Interviewer: What is the target, and where does the binder sit on it?

Designer: It is the 50S ribosomal protein L7ae from a Bacillota bacterium. The site is mostly helical, with a few loop residues, and mixes charged, polar and hydrophobic side chains.

Interviewer: The target sequence is: MKRGLSLLGFAQKAGKVVSGQIGCERAIKKKRAQLVLIAGDATPNTRELFVGLCCRHAVPYRIWGRKEDLGRAIGKTPRAAVAILDRQFASRLQSLIDDFNNPGERLEEDLWR

The starting design, a 63-residue minibinder, is: NPLSEEEFSDFLDAILDGIEEQMERFFRENGLSRRERRAIRRAYREIREAFVEISYEEWLAAQ

In silico complex, binder last:
Amino acid sequence: MKRGLSLLGFAQKAGKVVSGQIGCERAIKKKRAQLVLIAGDATPNTRELFVGLCCRHAVPYRIWGRKEDLGRAIGKTPRAAVAILDRQFASRLQSLIDDFNNPGERLEEDLWR
Amino acid sequence: NPLSEEEFSDFLDAILDGIEEQMERFFRENGLSRRERRAIRRAYREIREAFVEISYEEWLAAQ
């Protein structure tokens, strides 16, 4: 969790993050979003909206973090959704999230690559 | 001093988040029919779509 939130903060400082309902939807529709993070405590309405948008536009997403944590990581009020606009940051963040959920799988993956 | 594009987007988001929060609270505290809930959610999504379409450049020009 901490490493992912720190990376999100660096991506924001690099100008590679948009957040909030409007920013994220625009980024998804314009094919700028490389990864969308949806807070685990987002409302069902917001979660369903962004999952649908991401699926329709073929944008990877992860349900990860809390609104307060996502907001704090980027220096803003609580955020239900955050979009990463840079492929390198998105790839690294996906790996951190997936390793957090499946730690043994990351080690095995490294051996076979 | 007019808002930056990011600050403008944040302002619109704050409005939408507030509306959604009040709407969901209202649903929890009141016995609305399925039809009534659907109508109110549709109205919210129409407002949201209108906000997504607002042009920062047009807003800035009108200040």

How should we read the results?

Designer: Every structure and change in binding here is a computational prediction, not an experimental observation. Each variant is compared with the parent sequence, the best design up to that point.

Interviewer: What happens with S9Q/D17E/E21R, in the binder's first helix?

Designer: Predicted binding is stronger, and this becomes the parent sequence. Binder Q9 brushes target R26 as well as I22 and G23. Position 17 trades a hydrogen bond with target Q21 for a glancing contact, and position 21 has no steady partner before or after. Binder D13 and E20 gain packing against target Q21 and N45, respectively, while other contacts disappear. No single mutation can take the credit.

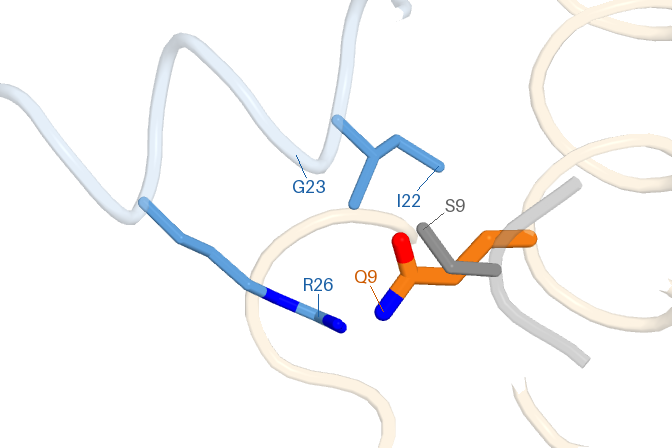
S9Q beside target I22, G23 and R26, with the old side chain gray, the new one orange and target residues blue. Each close-up shows one of several predicted models, with close polar atoms joined by dashes; a bond that most other predictions lack is treated as absent in the text.

Interviewer: And V52I/I54A, in the second helix?

Designer: The predicted effect is positive, so both are carried forward. Binder V52 rests against target E25, whereas the larger I52 meets target I22. Both mutated positions lose backbone hydrogen bonds to target R26, but binder Q9 now also leans on I22, and binder E20 gains a hydrogen bond to target Q21. Better cover for the hydrophobic I22 may explain the pair's benefit.

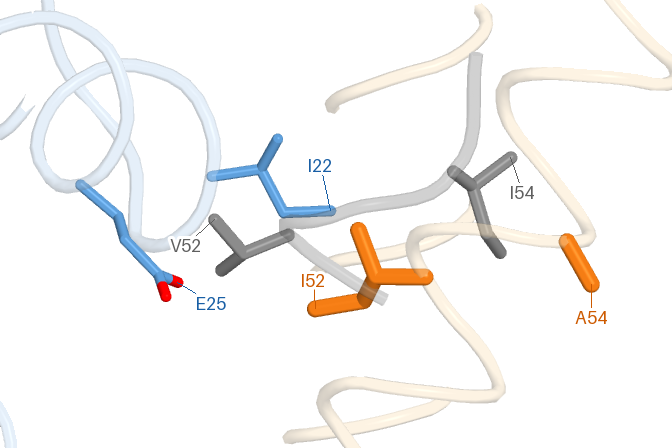
V52I/I54A near target I22 and E25, with the old binder overlaid on the new pose.

Interviewer: How does Q9D/E17D/W59Y fare?

Designer: Predicted affinity decreases, and the parent sequence stays. Binder D9 remains against target I22 and adds a salt bridge to target R26. The shorter D17 loses light contact with target Q21 and A80, while position 59, in the second helix, has no steady partner either way. Binder R45 also stops packing against target N45. The new bridge apparently cannot offset the rest.

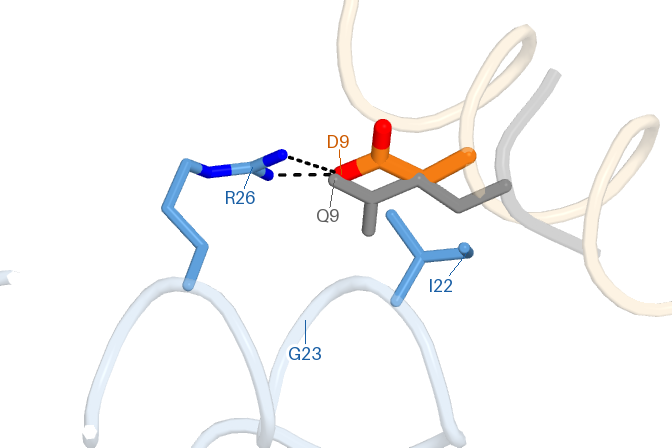
Q9D with target I22, G23 and R26.

Interviewer: What about E17L/I52M?

Designer: Predicted binding is much weaker. In the parent sequence, binder E17 grazes target Q21 and A80, and I52 covers target I22. The variant cannot be placed reliably, so its contacts are unknown. Either removing the charge or swapping a branched side chain for flexible methionine could contribute.

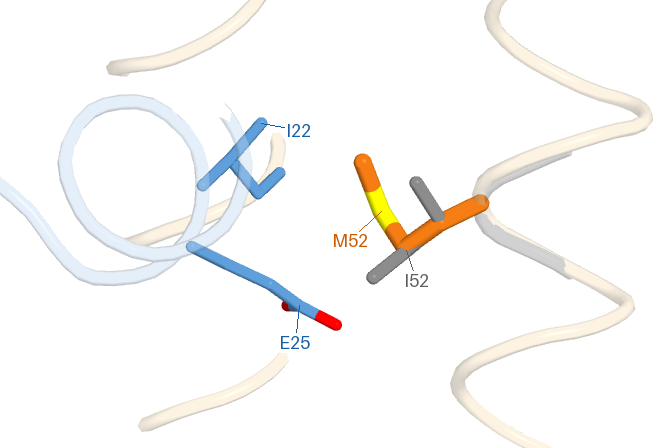
I52M near target I22 and E25, with the variant superimposed on the earlier design's pose.

Interviewer: What does M23L do?

Designer: Predicted affinity is essentially unchanged, and the mutation is not kept. Binder M23, in the first helix, only skims target N45, and leucine makes no lasting contact. That light touch seems to contribute little.

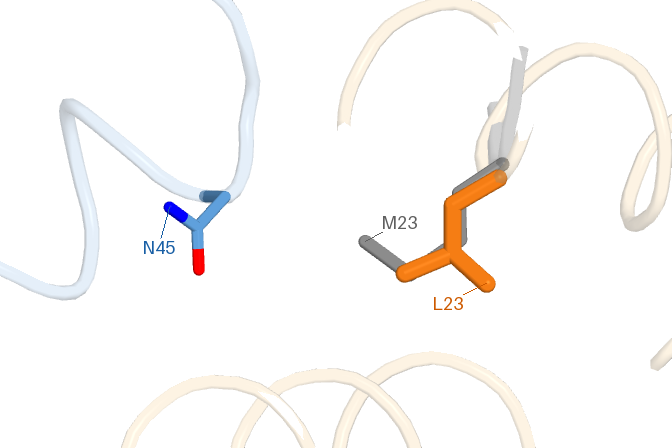
M23L beside target N45.

Interviewer: And R34E, in the second helix?

Designer: It is predicted to stabilize the complex, and it joins the parent sequence. Binder R34 has no steady target contact, and E34 lies near target E48, a like charge, so the local contacts don't explain the gain. Elsewhere, binder E17 forms a salt bridge with target K67, suggesting an indirect benefit.

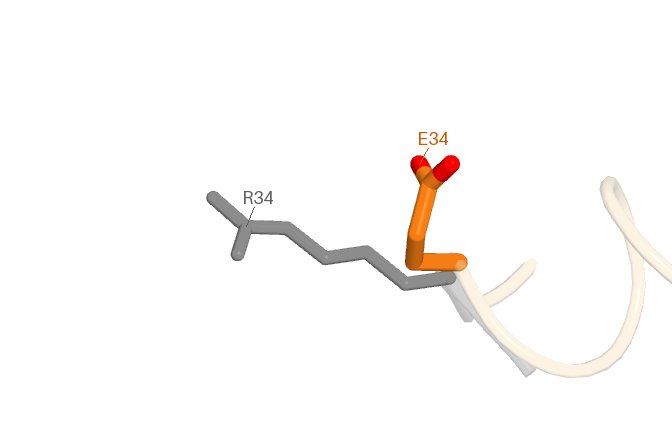
R34E, with no target residue near enough to be drawn.

Interviewer: What is the result of L12V/R45D?

Designer: The predicted effect is strongly negative. Binder V12 still touches target I22, as leucine does. In the second helix, binder R45 lies against target N45 and L49, hydrogen-bonds to that asparagine and forms a salt bridge with target E48. D45 keeps only the hydrogen bond. Putting a short acid near target E48 is the likelier cause, though the variant doesn't isolate it.

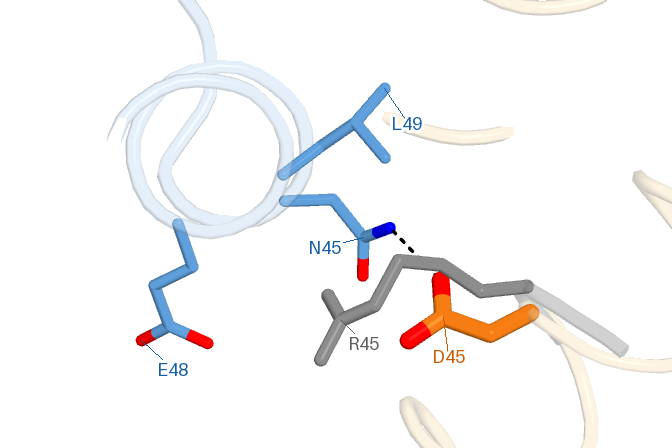
R45D among target N45, E48 and L49.

Interviewer: How about Y56T?

Designer: Predicted binding is weaker. Binder Y56, late in the second helix, lies against target R26 and hydrogen-bonds to it. Threonine does neither, and binder L16 also loses its packing with target I22. Threonine has a hydroxyl too, but probably lacks the reach and broad ring surface that suit an arginine partner.

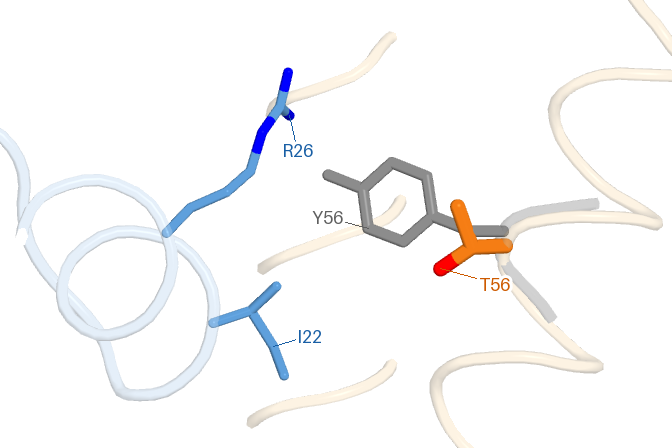
Y56T with target I22 and R26.

Interviewer: What comes of D10H/Y56F?

Designer: Predicted affinity decreases sharply. Binder D10, in the first helix, forms a salt bridge with target R79. H10 instead contacts target D86 and Q88, outside the usual site, hydrogen-bonding to the aspartate. Binder F56 keeps a ring but lacks the hydroxyl, and no longer holds target R26. Losing either arginine partner could matter.

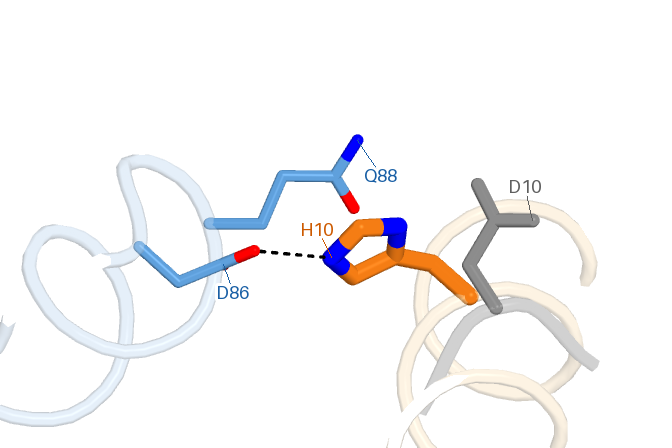
D10H near target D86 and Q88, with the old binder overlaid on the new pose.

Interviewer: What does E17R do?

Designer: It is predicted to destabilize the complex substantially. Binder E17 pairs with target K67, whereas arginine finds no steady partner. Binder E20 also loses its hydrogen bonds to target Q21 and T43. A positive charge facing the lysine may unsettle this stretch of the first helix.

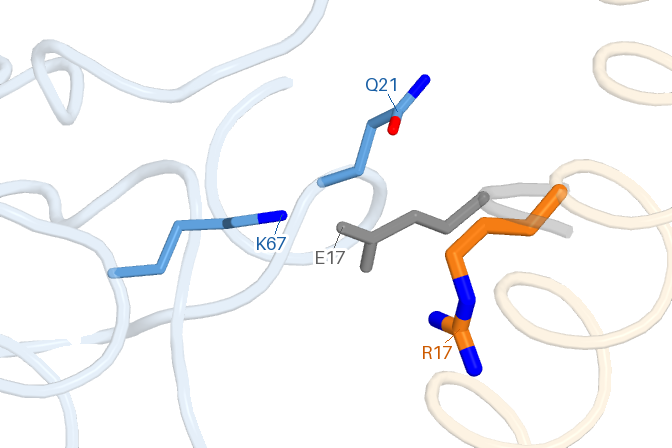
E17R with target Q21 and K67.

Interviewer: And E17K?

Designer: Predicted binding is far weaker. The bridge to target K67 gives way to a hydrogen bond with target Q21, and the binder shifts. New salt bridges form elsewhere, but binder E5 loses its bridge to target R26, and binder D13 loses its hydrogen bond to the backbone of target Q21. Both basic replacements suggest that positive charge suits position 17 poorly.

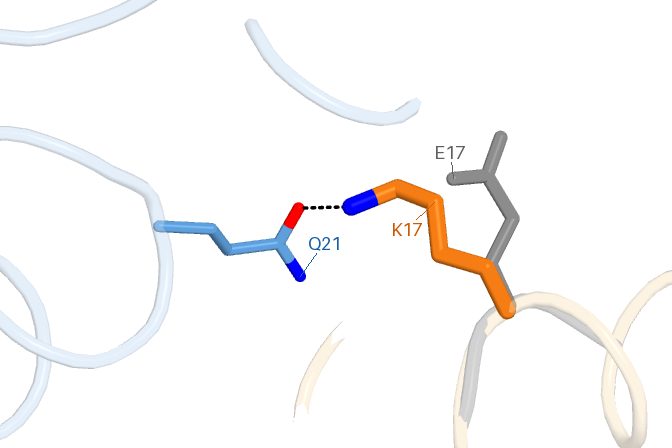
E17K beside target Q21, with the old binder superimposed on the new pose.

Interviewer: How does Q9D/E17Y/I19L compare with the parent sequence?

Designer: There is a large decrease in predicted affinity. Binder D9 again keeps target I22 and adds a bridge to target R26, but Y17 has nothing to replace the pairing with target K67. Position 19 makes no steady contact in either form. Binder L16 and E20 lose their hold on target I22 and T43, respectively. These losses may add up, but the mutations' shares cannot be separated.

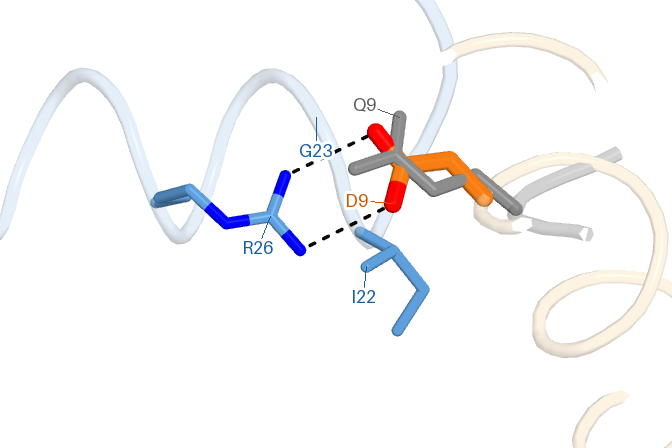
Q9D in this variant, alongside target I22, G23 and R26.

Interviewer: What about L16V/R21E?

Designer: The predicted effect is roughly neutral, so the parent sequence stays. Binder L16 reaches target I22, while the smaller valine only grazes target Q21. Replacing binder R21 removes a like charge near target K67, though the glutamate gains no partner. Relieved repulsion might offset lost packing. The bridge from binder E17 to target K67 also disappears, so losing that bridge probably doesn't by itself explain the other results at position 17.

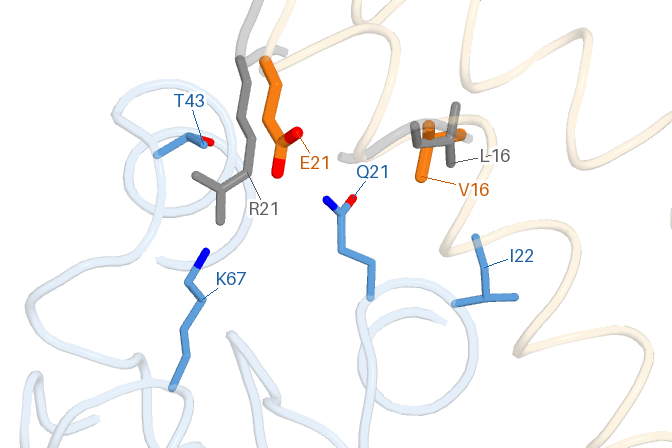
L16V/R21E with target Q21, I22, T43 and K67.

Interviewer: What happens with L12F/E17K/R45Q?

Designer: This variant is predicted to destabilize the complex greatly. No dependable bound arrangement emerges to show what becomes of the contacts with target I22, K67 and E48. E17K is already strongly unfavorable alone. The bulkier binder F12 and the uncharged Q45 may or may not add to that.

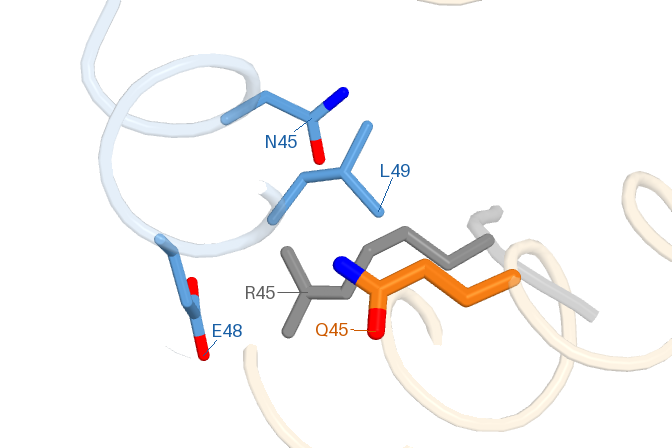
R45Q with target N45, E48 and L49.

Interviewer: And E5F/E6L/R41P?

Designer: Predicted binding is much weaker, and the binder's placement is too uncertain to read contacts from. In the parent sequence, binder E5 and E6, early in the first helix, pair with target R26 and K76. Binder R41 pairs with target E48 and rests on target P44 and N45. The mutations remove all of those binder charges, and proline may also distort the second helix.

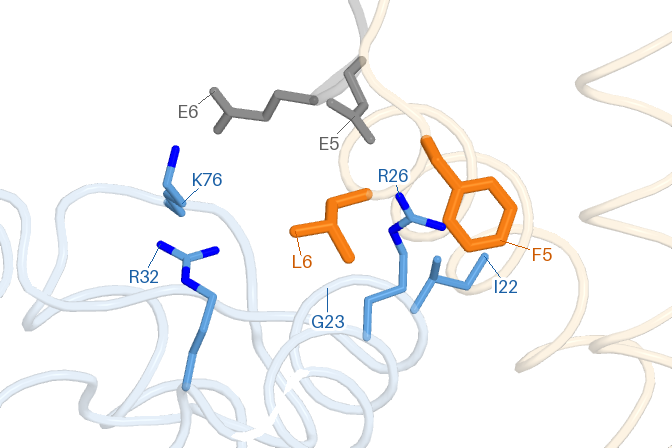
E5F/E6L near target I22, G23, R26, R32 and K76, with the variant overlaid on the earlier design's pose.

Interviewer: What does E20Q do?

Designer: Predicted affinity decreases steeply. Binder E20, in the first helix, hydrogen-bonds to target Q21, T43, N45 and T46. Glutamine keeps the bonds to N45 and T46 but loses Q21 and T43. The side chains are nearly the same size, so this polar cluster seems to prefer a charged carboxylate, whose oxygens both accept hydrogen bonds.

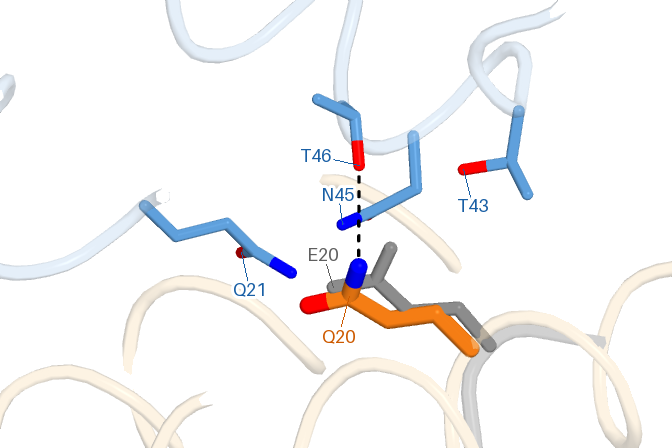
E20Q among target Q21, T43, N45 and T46.

Interviewer: Which design comes out best overall?

Designer: The one carrying S9Q/D17E/E21R, V52I/I54A and R34E. Its predicted binding is much stronger than the starting design's, and its interface is modelled with confidence. Its sequence is: NPLSEEEFQDFLDAILEGIERQMERFFRENGLSERERRAIRRAYREIREAFIEASYEEWLAAQ

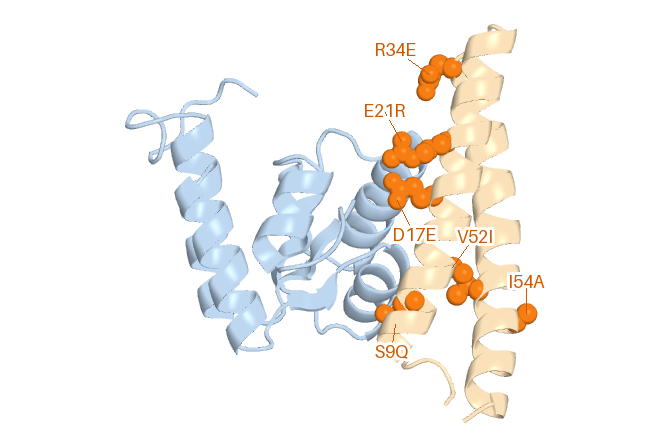
The whole final complex, with the target pale blue, the binder pale orange and side chains that differ from the start as orange spheres.

Interviewer: So what does this target want from a binder?

Designer: The predictions favor an acidic face on the first helix. Single mutations support glutamate at binder position 20, facing the polar cluster around target T43, and glutamate over a basic residue at 17, near target K67. Binder E5, E6 and D10 pair with target R26, K76 and R79, although they are changed only in combination. Binder D13, never mutated, hydrogen-bonds to the backbone of target Q21 and I22.

Around target I22, the predictions favor mostly hydrophobic cover, supplied by binder L12, L16 and I52 with help from Q9. On the second helix, they favor tyrosine at 56 for target R26 and, less directly, long basic side chains at 41 and 45 for target E48.

They argue against positive charge at binder position 17, an amide at 20 and a short side chain like threonine at 56, and more tentatively against an acid at 45 or proline at 41. They also give little reason to trade the existing hydrogen bonds and packing for an extra salt bridge.